# Shaping a nanobody against a CRM domain protein

The target is a CRM domain-containing protein from Verrucomicrobiota, possibly just one domain of it. The site combines a helical surface, hydrophobic strand residues and an acidic C-terminal tail.

Target sequence: MDEPKPLTGAEKKELRGIAQRLKPHVHIGKQGLSETVLAEIEMALTKNGLIKIRFDADRTWIKQYAAEIAQKTQSEHVGGVGKVGIFFRDMPEED

Starting nanobody: QVQLVESGGGLVQAGGSLRLSCAASGSTSSIILMGWYRQAPGKQRELVAAIFGNVPVDYGDFVKGRFTISRGNAKNTVYLQMNSLSVEDTAVYYCAARGEDSSGDEYDYWGQGTQVTVSS

Here is the predicted structure of the unmutated complex.
Amino acid sequence: MDEPKPLTGAEKKELRGIAQRLKPHVHIGKQGLSETVLAEIEMALTKNGLIKIRFDADRTWIKQYAAEIAQKTQSEHVGGVGKVGIFFRDMPEED
Amino acid sequence: QVQLVESGGGLVQAGGSLRLSCAASGSTSSIILMGWYRQAPGKQRELVAAIFGNVPVDYGDFVKGRFTISRGNAKNTVYLQMNSLSVEDTAVYYCAARGEDSSGDEYDYWGQGTQVTVSS
């Protein structure tokens, strides 16, 4: 089985605490998750591993976008407050 | 329980480099975050860098790109590469880890510290 273990509650809590200090890496406007925006998110995850995304959207749409981002980028949605989502993807060893 | 052992400290000229290592042993599967803190005489202990998995997730503002935290292949070892050192970097550097036991209780572990002294 090659799939990594899910993050624990404590791990998510730690990452959320660290992310409070971050400025958003990606902004998603009312047009939503285009292929261009997903590519921007992918680059941010590759570079930073832990990213913050700001959404200009209603709470219901943000929940939907967060799930789609996590699925399509193979990242973890670790939290968020208001119009912000926090995502984490580990990096390969020694890249 | 987790034990942390630092190495690599010493005396270095301003502008120079040092690489600190921290080896973790014991119940290392319980560790969720590792990092480095420092404390200069008369100052409060301050965060230098933190790593989660293979991702450097935080650096102190004073680092300004000069230091890099990384994890070794054995994953129980972390490094701090310190470049462009100045006298203001003189401090005791501590390896630290945060862990969670099976009951969900969170614990902090600290090494003994290693002295870094930067001479002008």

Numbering runs sequentially along each chain rather than following an antibody scheme. All structures and effects on binding here are computed, not measured. Each mutant is made from, and compared with, the best nanobody so far, called the baseline.

## Asn54Arg

What does arginine do at CDR2 position 54? Asn54Arg is predicted to be neutral and is not kept. The backbone hydrogen bond to target Asp90 survives, and new packing on target Glu93 may offset losses that include a hydrogen bond to target Met91.

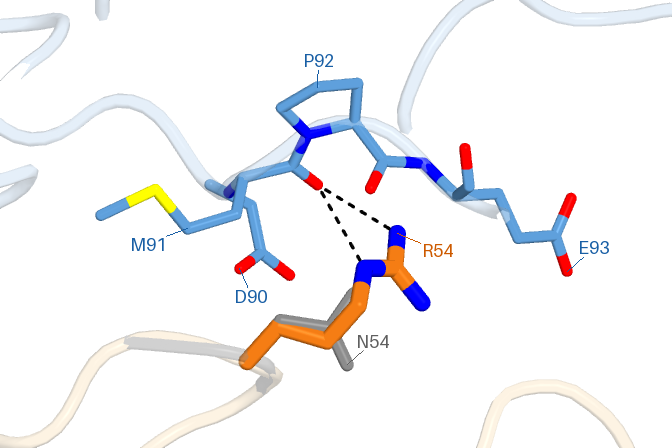
Asn54Arg, with the old side chain in gray, the new in orange, and target Asp90 to Glu93 in blue. The close-ups each come from a single predicted structure, whose polar contacts are dashed; the text counts only contacts that most of the models share.

## Arg98Gly

What if CDR3 position 98 loses its side chain? Arg98Gly is predicted to destabilize the complex greatly, leaving no reliable pose. Glycine cannot make arginine's salt bridge to target Glu14, a likely cause.

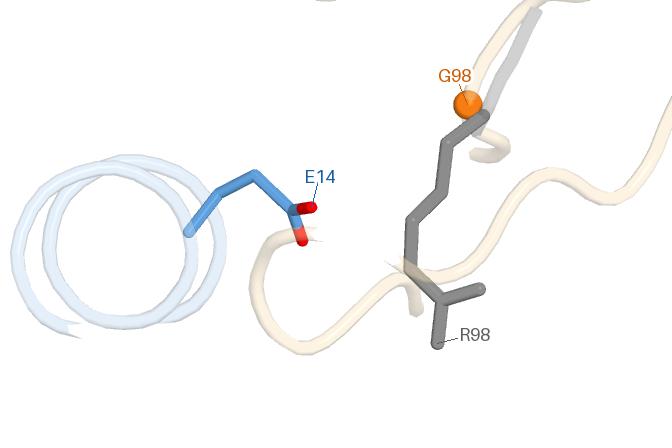
Arg98Gly laid onto the baseline pose, beside target Glu14.

## Arg98Tyr

How does an aromatic ring fare there? Arg98Tyr is predicted to be strongly deleterious. The nanobody cannot be placed with confidence, suggesting that bulk does not replace a positive charge facing target Glu14.

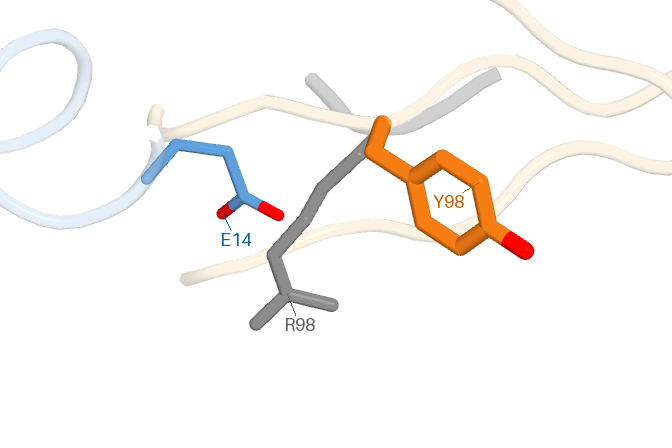
Arg98Tyr laid onto the baseline pose, beside target Glu14.

## Asn54Tyr, Val55Met, Val57Tyr and Arg98Tyr

What happens when three larger CDR2 residues accompany Arg98Tyr? By the model, this mutant is far less likely to bind. No dependable pose shows what becomes of the valines' hydrophobic contacts, and Arg98Tyr alone could account for the result.

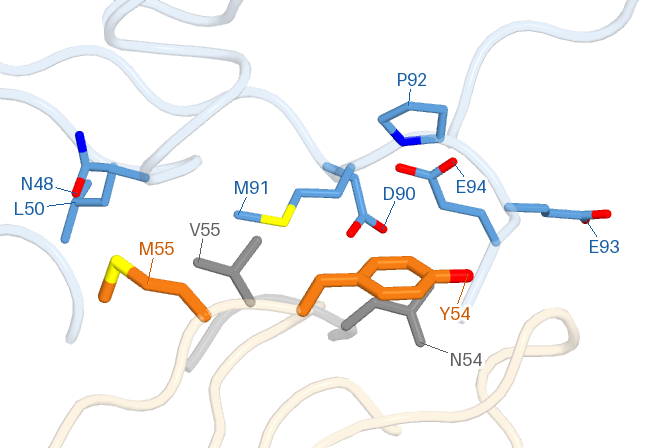
Val55Met and Asn54Tyr near target Asn48, Leu50 and Asp90 to Glu94.

## Asp58Glu

Does the length of this acidic side chain matter? Asp58Glu is predicted to destabilize the complex severely. Aspartate touches target Ile18 and pairs with target Arg21. Glutamate keeps the charge yet yields no trustworthy pose, which the contacts do not explain.

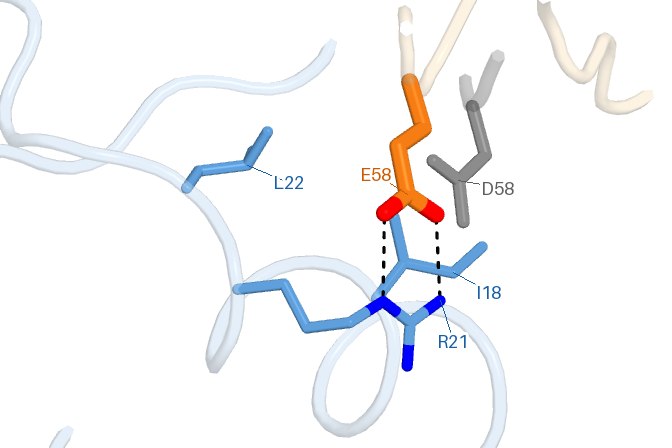
Asp58Glu with target Ile18, Arg21 and Leu22.

## Leu33Arg

What does a positive charge do in CDR1? Leu33Arg is predicted to be deleterious. Leucine's packing against target Glu14 and Ile18 gives way to a salt bridge with Glu14, while binder Ile32 and Val57 also lose contacts. The ion pair apparently does not repay the lost packing.

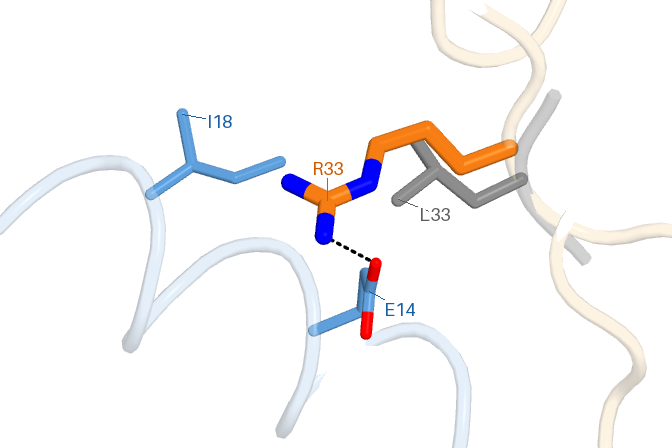
Leu33Arg with target Glu14 and Ile18.

## Phe52Thr, Arg98Lys, Glu100Tyr and Glu106Phe

How does Phe52Thr combine with three CDR3 substitutions? The set is predicted to be highly deleterious and has no convincing pose. It removes the ring lying against target Leu7, Glu11, Leu15 and Phe88, and the acid paired with target Lys13, but no single substitution can be blamed.

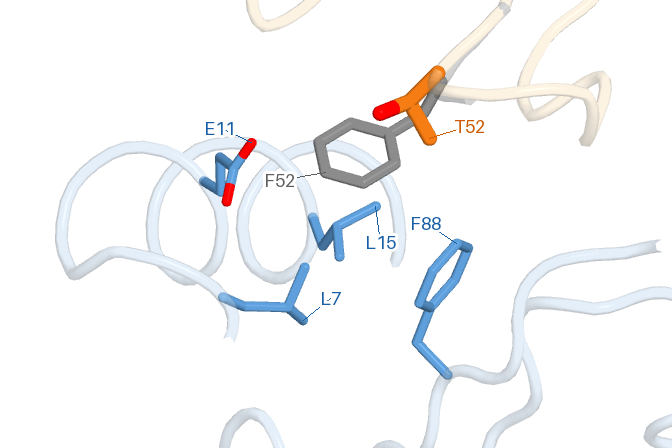
Phe52Thr laid onto the baseline pose, among target Leu7, Glu11, Leu15 and Phe88.

## Phe52Leu

Can leucine stand in for that ring? Phe52Leu makes binding less likely, by the model. Leucine still meets target Glu11, Leu15 and Phe88 but misses Leu7, so it probably fills the patch less well. Binder Glu106 also comes near target Glu14, a like charge.

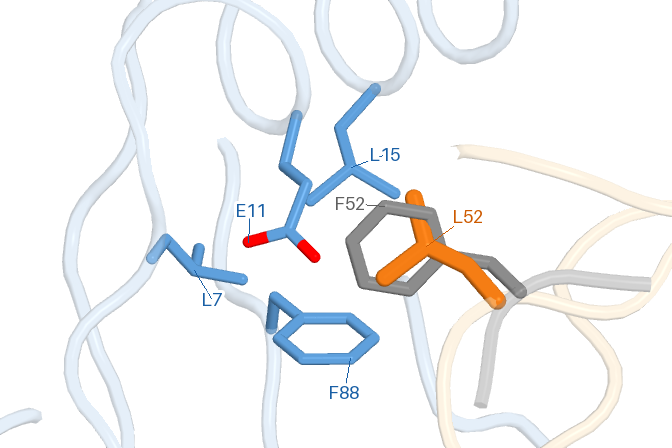
Phe52Leu among target Leu7, Glu11, Leu15 and Phe88.

## Leu33Ile, Gly53Ala, Asn54Asp and Val57Tyr

What follows from these changes across CDR1 and CDR2? Together they are predicted to destabilize the complex greatly, and the pose becomes uncertain. Binder Asp54 might repel target Asp90, or tyrosine might crowd target Ile18 and Leu50, but neither effect is isolated.

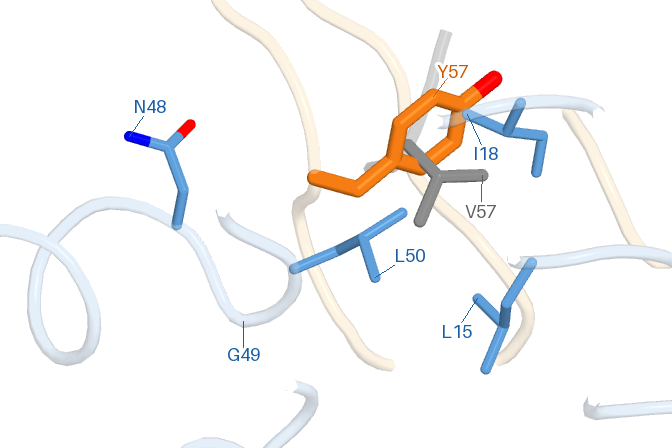
Val57Tyr near target Leu15, Ile18 and Asn48 to Leu50.

## Leu33Ile, Phe52Ile, Val57Leu and Gly99Ala

Are these nonpolar residues interchangeable? The mutant is much less likely to bind, by the model, and lacks a credible pose. Losing the binder's Phe52 ring may contribute, as Phe52Leu suggests, though the other substitutions could also matter.

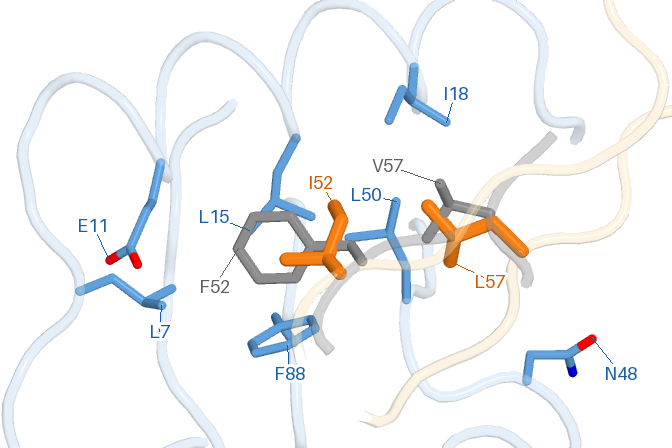
Phe52Ile and Val57Leu near target Leu7, Leu15, Ile18, Leu50 and Phe88.

## Ile32His, Leu33Tyr, Asn54Lys and Glu106Met

What if all three CDRs change at once? This combination is predicted to be strongly deleterious. It replaces the aliphatic residues resting on the target helix and removes the acid facing target Lys13. Without a reliable pose, the cause stays open.

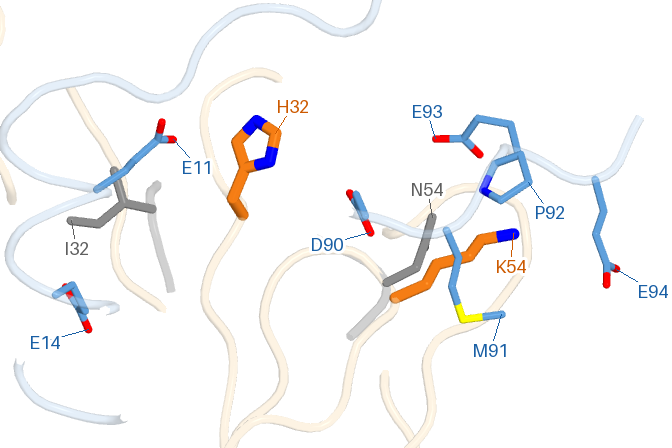
Asn54Lys and Ile32His with target Glu11, Glu14 and Asp90 to Glu94.

## Val55Ile

What difference does one extra carbon make? Val55Ile is predicted to destabilize the complex, so the starting nanobody remains the baseline. Both side chains touch target Gly49, Phe88, Asp90 and Met91, leaving the difference unexplained by contacts.

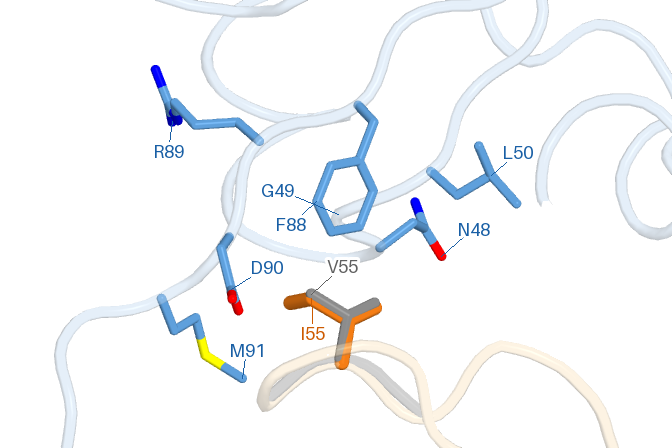
Val55Ile among target Gly49, Phe88, Asp90 and Met91.

## Gly53Arg

What happens when a CDR2 glycine gains a long, charged side chain? Gly53Arg is predicted to stabilize the complex and enters the baseline. Glycine only grazes target Asp90. Arginine forms a salt bridge with target Glu11, hydrogen bonds to the target backbone at Lys5 and Pro6, and lies against target Lys5, Phe88 and Asp90. These gains seem to outweigh some lost CDR1 packing.

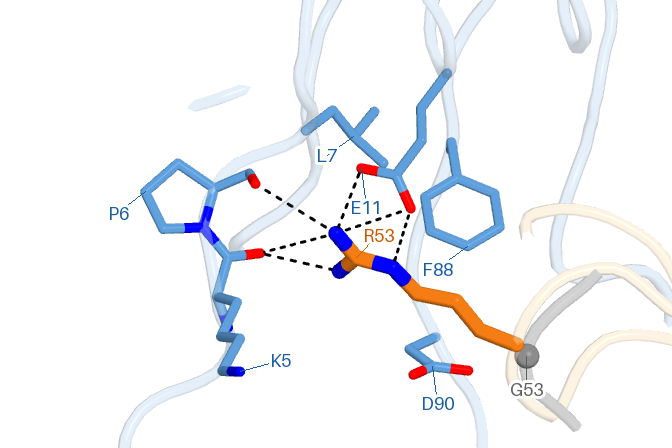
Gly53Arg with target Lys5, Pro6, Glu11, Phe88 and Asp90.

## Asn54Arg beside Arg53

How does Asn54Arg fare on this baseline? It is now predicted to be beneficial and is carried forward. Arginine keeps the backbone-mediated hydrogen bonds to target Asp90 and Met91, adding a salt bridge to Asp90 and packing on target Pro92. Binder Asn73 also gains a hydrogen bond to the backbone of target Glu94. The earlier Asn54Arg mutant lacks that salt bridge, so binder Arg53 may help position its neighbor against the acidic tail.

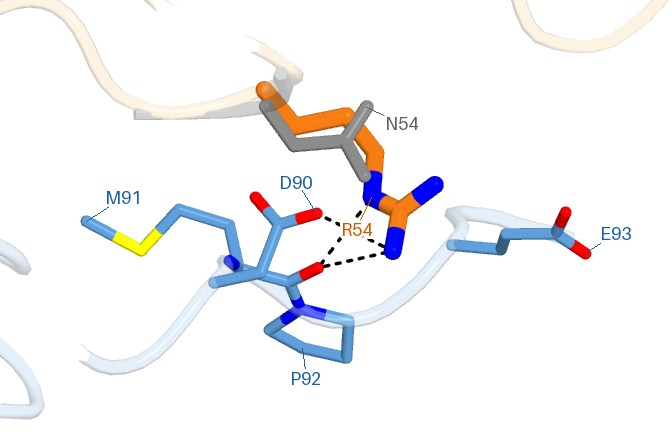
Asn54Arg with target Asp90, Met91, Pro92 and Glu93.

## Arg98Lys, Gly99Thr, Asp105Gly and Asp108Asn

What do these four CDR3 substitutions do together? They are predicted to stabilize the complex, and all join the baseline. Lysine preserves the salt bridge and packing with target Glu14, while the other three positions make no steady target contact. Binder Leu33 regains contact with target Glu14, and binder Glu100 with target Ala10. Removing two acids may suit this acidic site, but the credit belongs to the group.

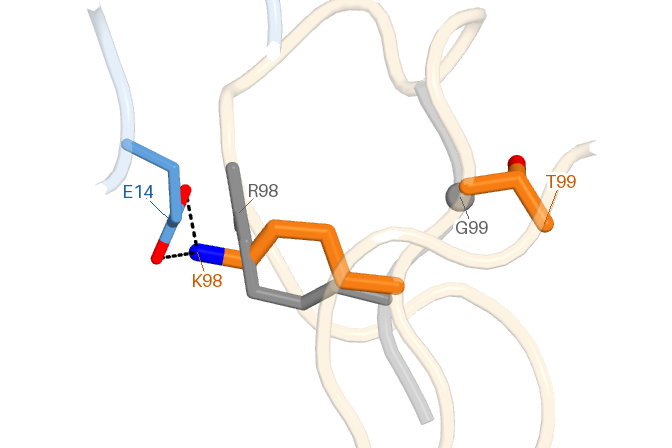
Arg98Lys and Gly99Thr with target Glu14.

## Phe52Arg

How does arginine fare at position 52? Phe52Arg is predicted to be severely deleterious and is dropped. No dependable pose remains, plausibly because a charge replaces the ring among target Leu7, Leu15 and Phe88.

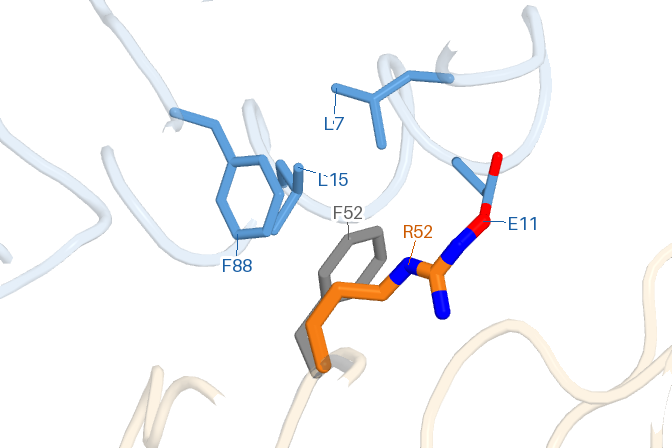
Phe52Arg among target Leu7, Glu11, Leu15 and Phe88.

## Asp58Glu on the current baseline

What does Asp58Glu do in this setting? It is predicted to be neutral, so aspartate stays. Glutamate holds the salt bridge to target Arg21 and adds contact with target Ile18. Given the severe loss earlier, the intervening substitutions may make the interface more tolerant.

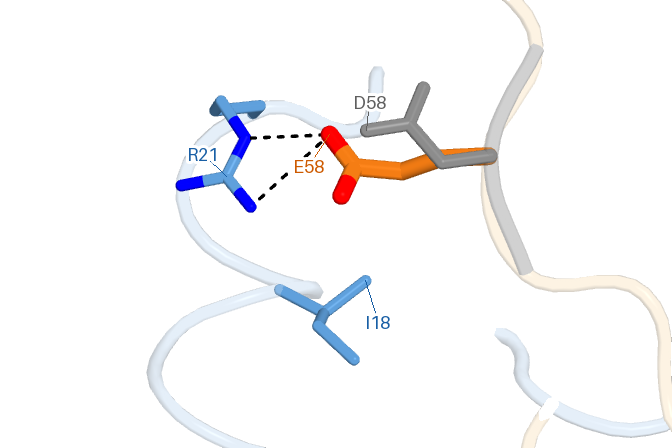
Asp58Glu with target Ile18 and Arg21.

## The resulting nanobody

The best design overall is: QVQLVESGGGLVQAGGSLRLSCAASGSTSSIILMGWYRQAPGKQRELVAAIFRRVPVDYGDFVKGRFTISRGNAKNTVYLQMNSLSVEDTAVYYCAAKTEDSSGGEYNYWGQGTQVTVSS

It carries Gly53Arg, Asn54Arg, Arg98Lys, Gly99Thr, Asp105Gly and Asp108Asn. By the model, it is far more likely to bind than the starting nanobody, and its interface is predicted with confidence.

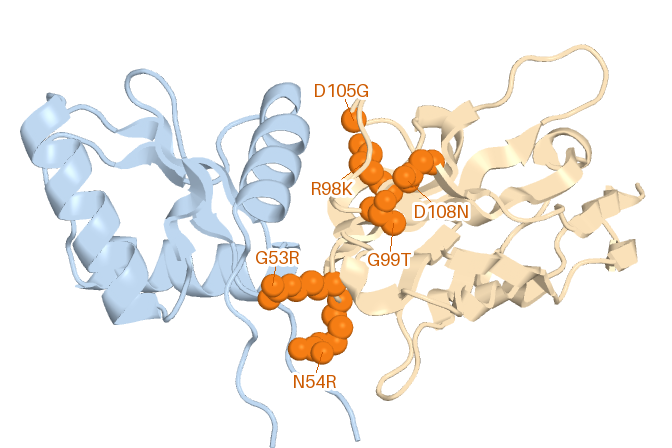
The final complex, with the target pale blue, the binder pale orange and side chains that differ from the start as orange spheres.

## What this target wants

The predictions favor a hydrophobic center bordered by complementary charges. In the center, binder Phe52 covers target Leu7, Leu15 and Phe88, and valine is preferred to isoleucine at binder position 55. Binder Ile32, Leu33 and Val57 supply aliphatic packing along the target helix.

Around these, the model favors binder Arg53 reaching target Glu11 and, with that in place, binder Arg54 pairing with target Asp90. Binder position 98 appears to need a positive charge for target Glu14, while an acid at binder position 58 pairs with target Arg21.

The predictions argue against replacing the binder's Phe52 ring, trading its Leu33 packing for a charge, or removing the charge at position 98. They also favor judging each substitution in context, since the same change can fare differently on another baseline.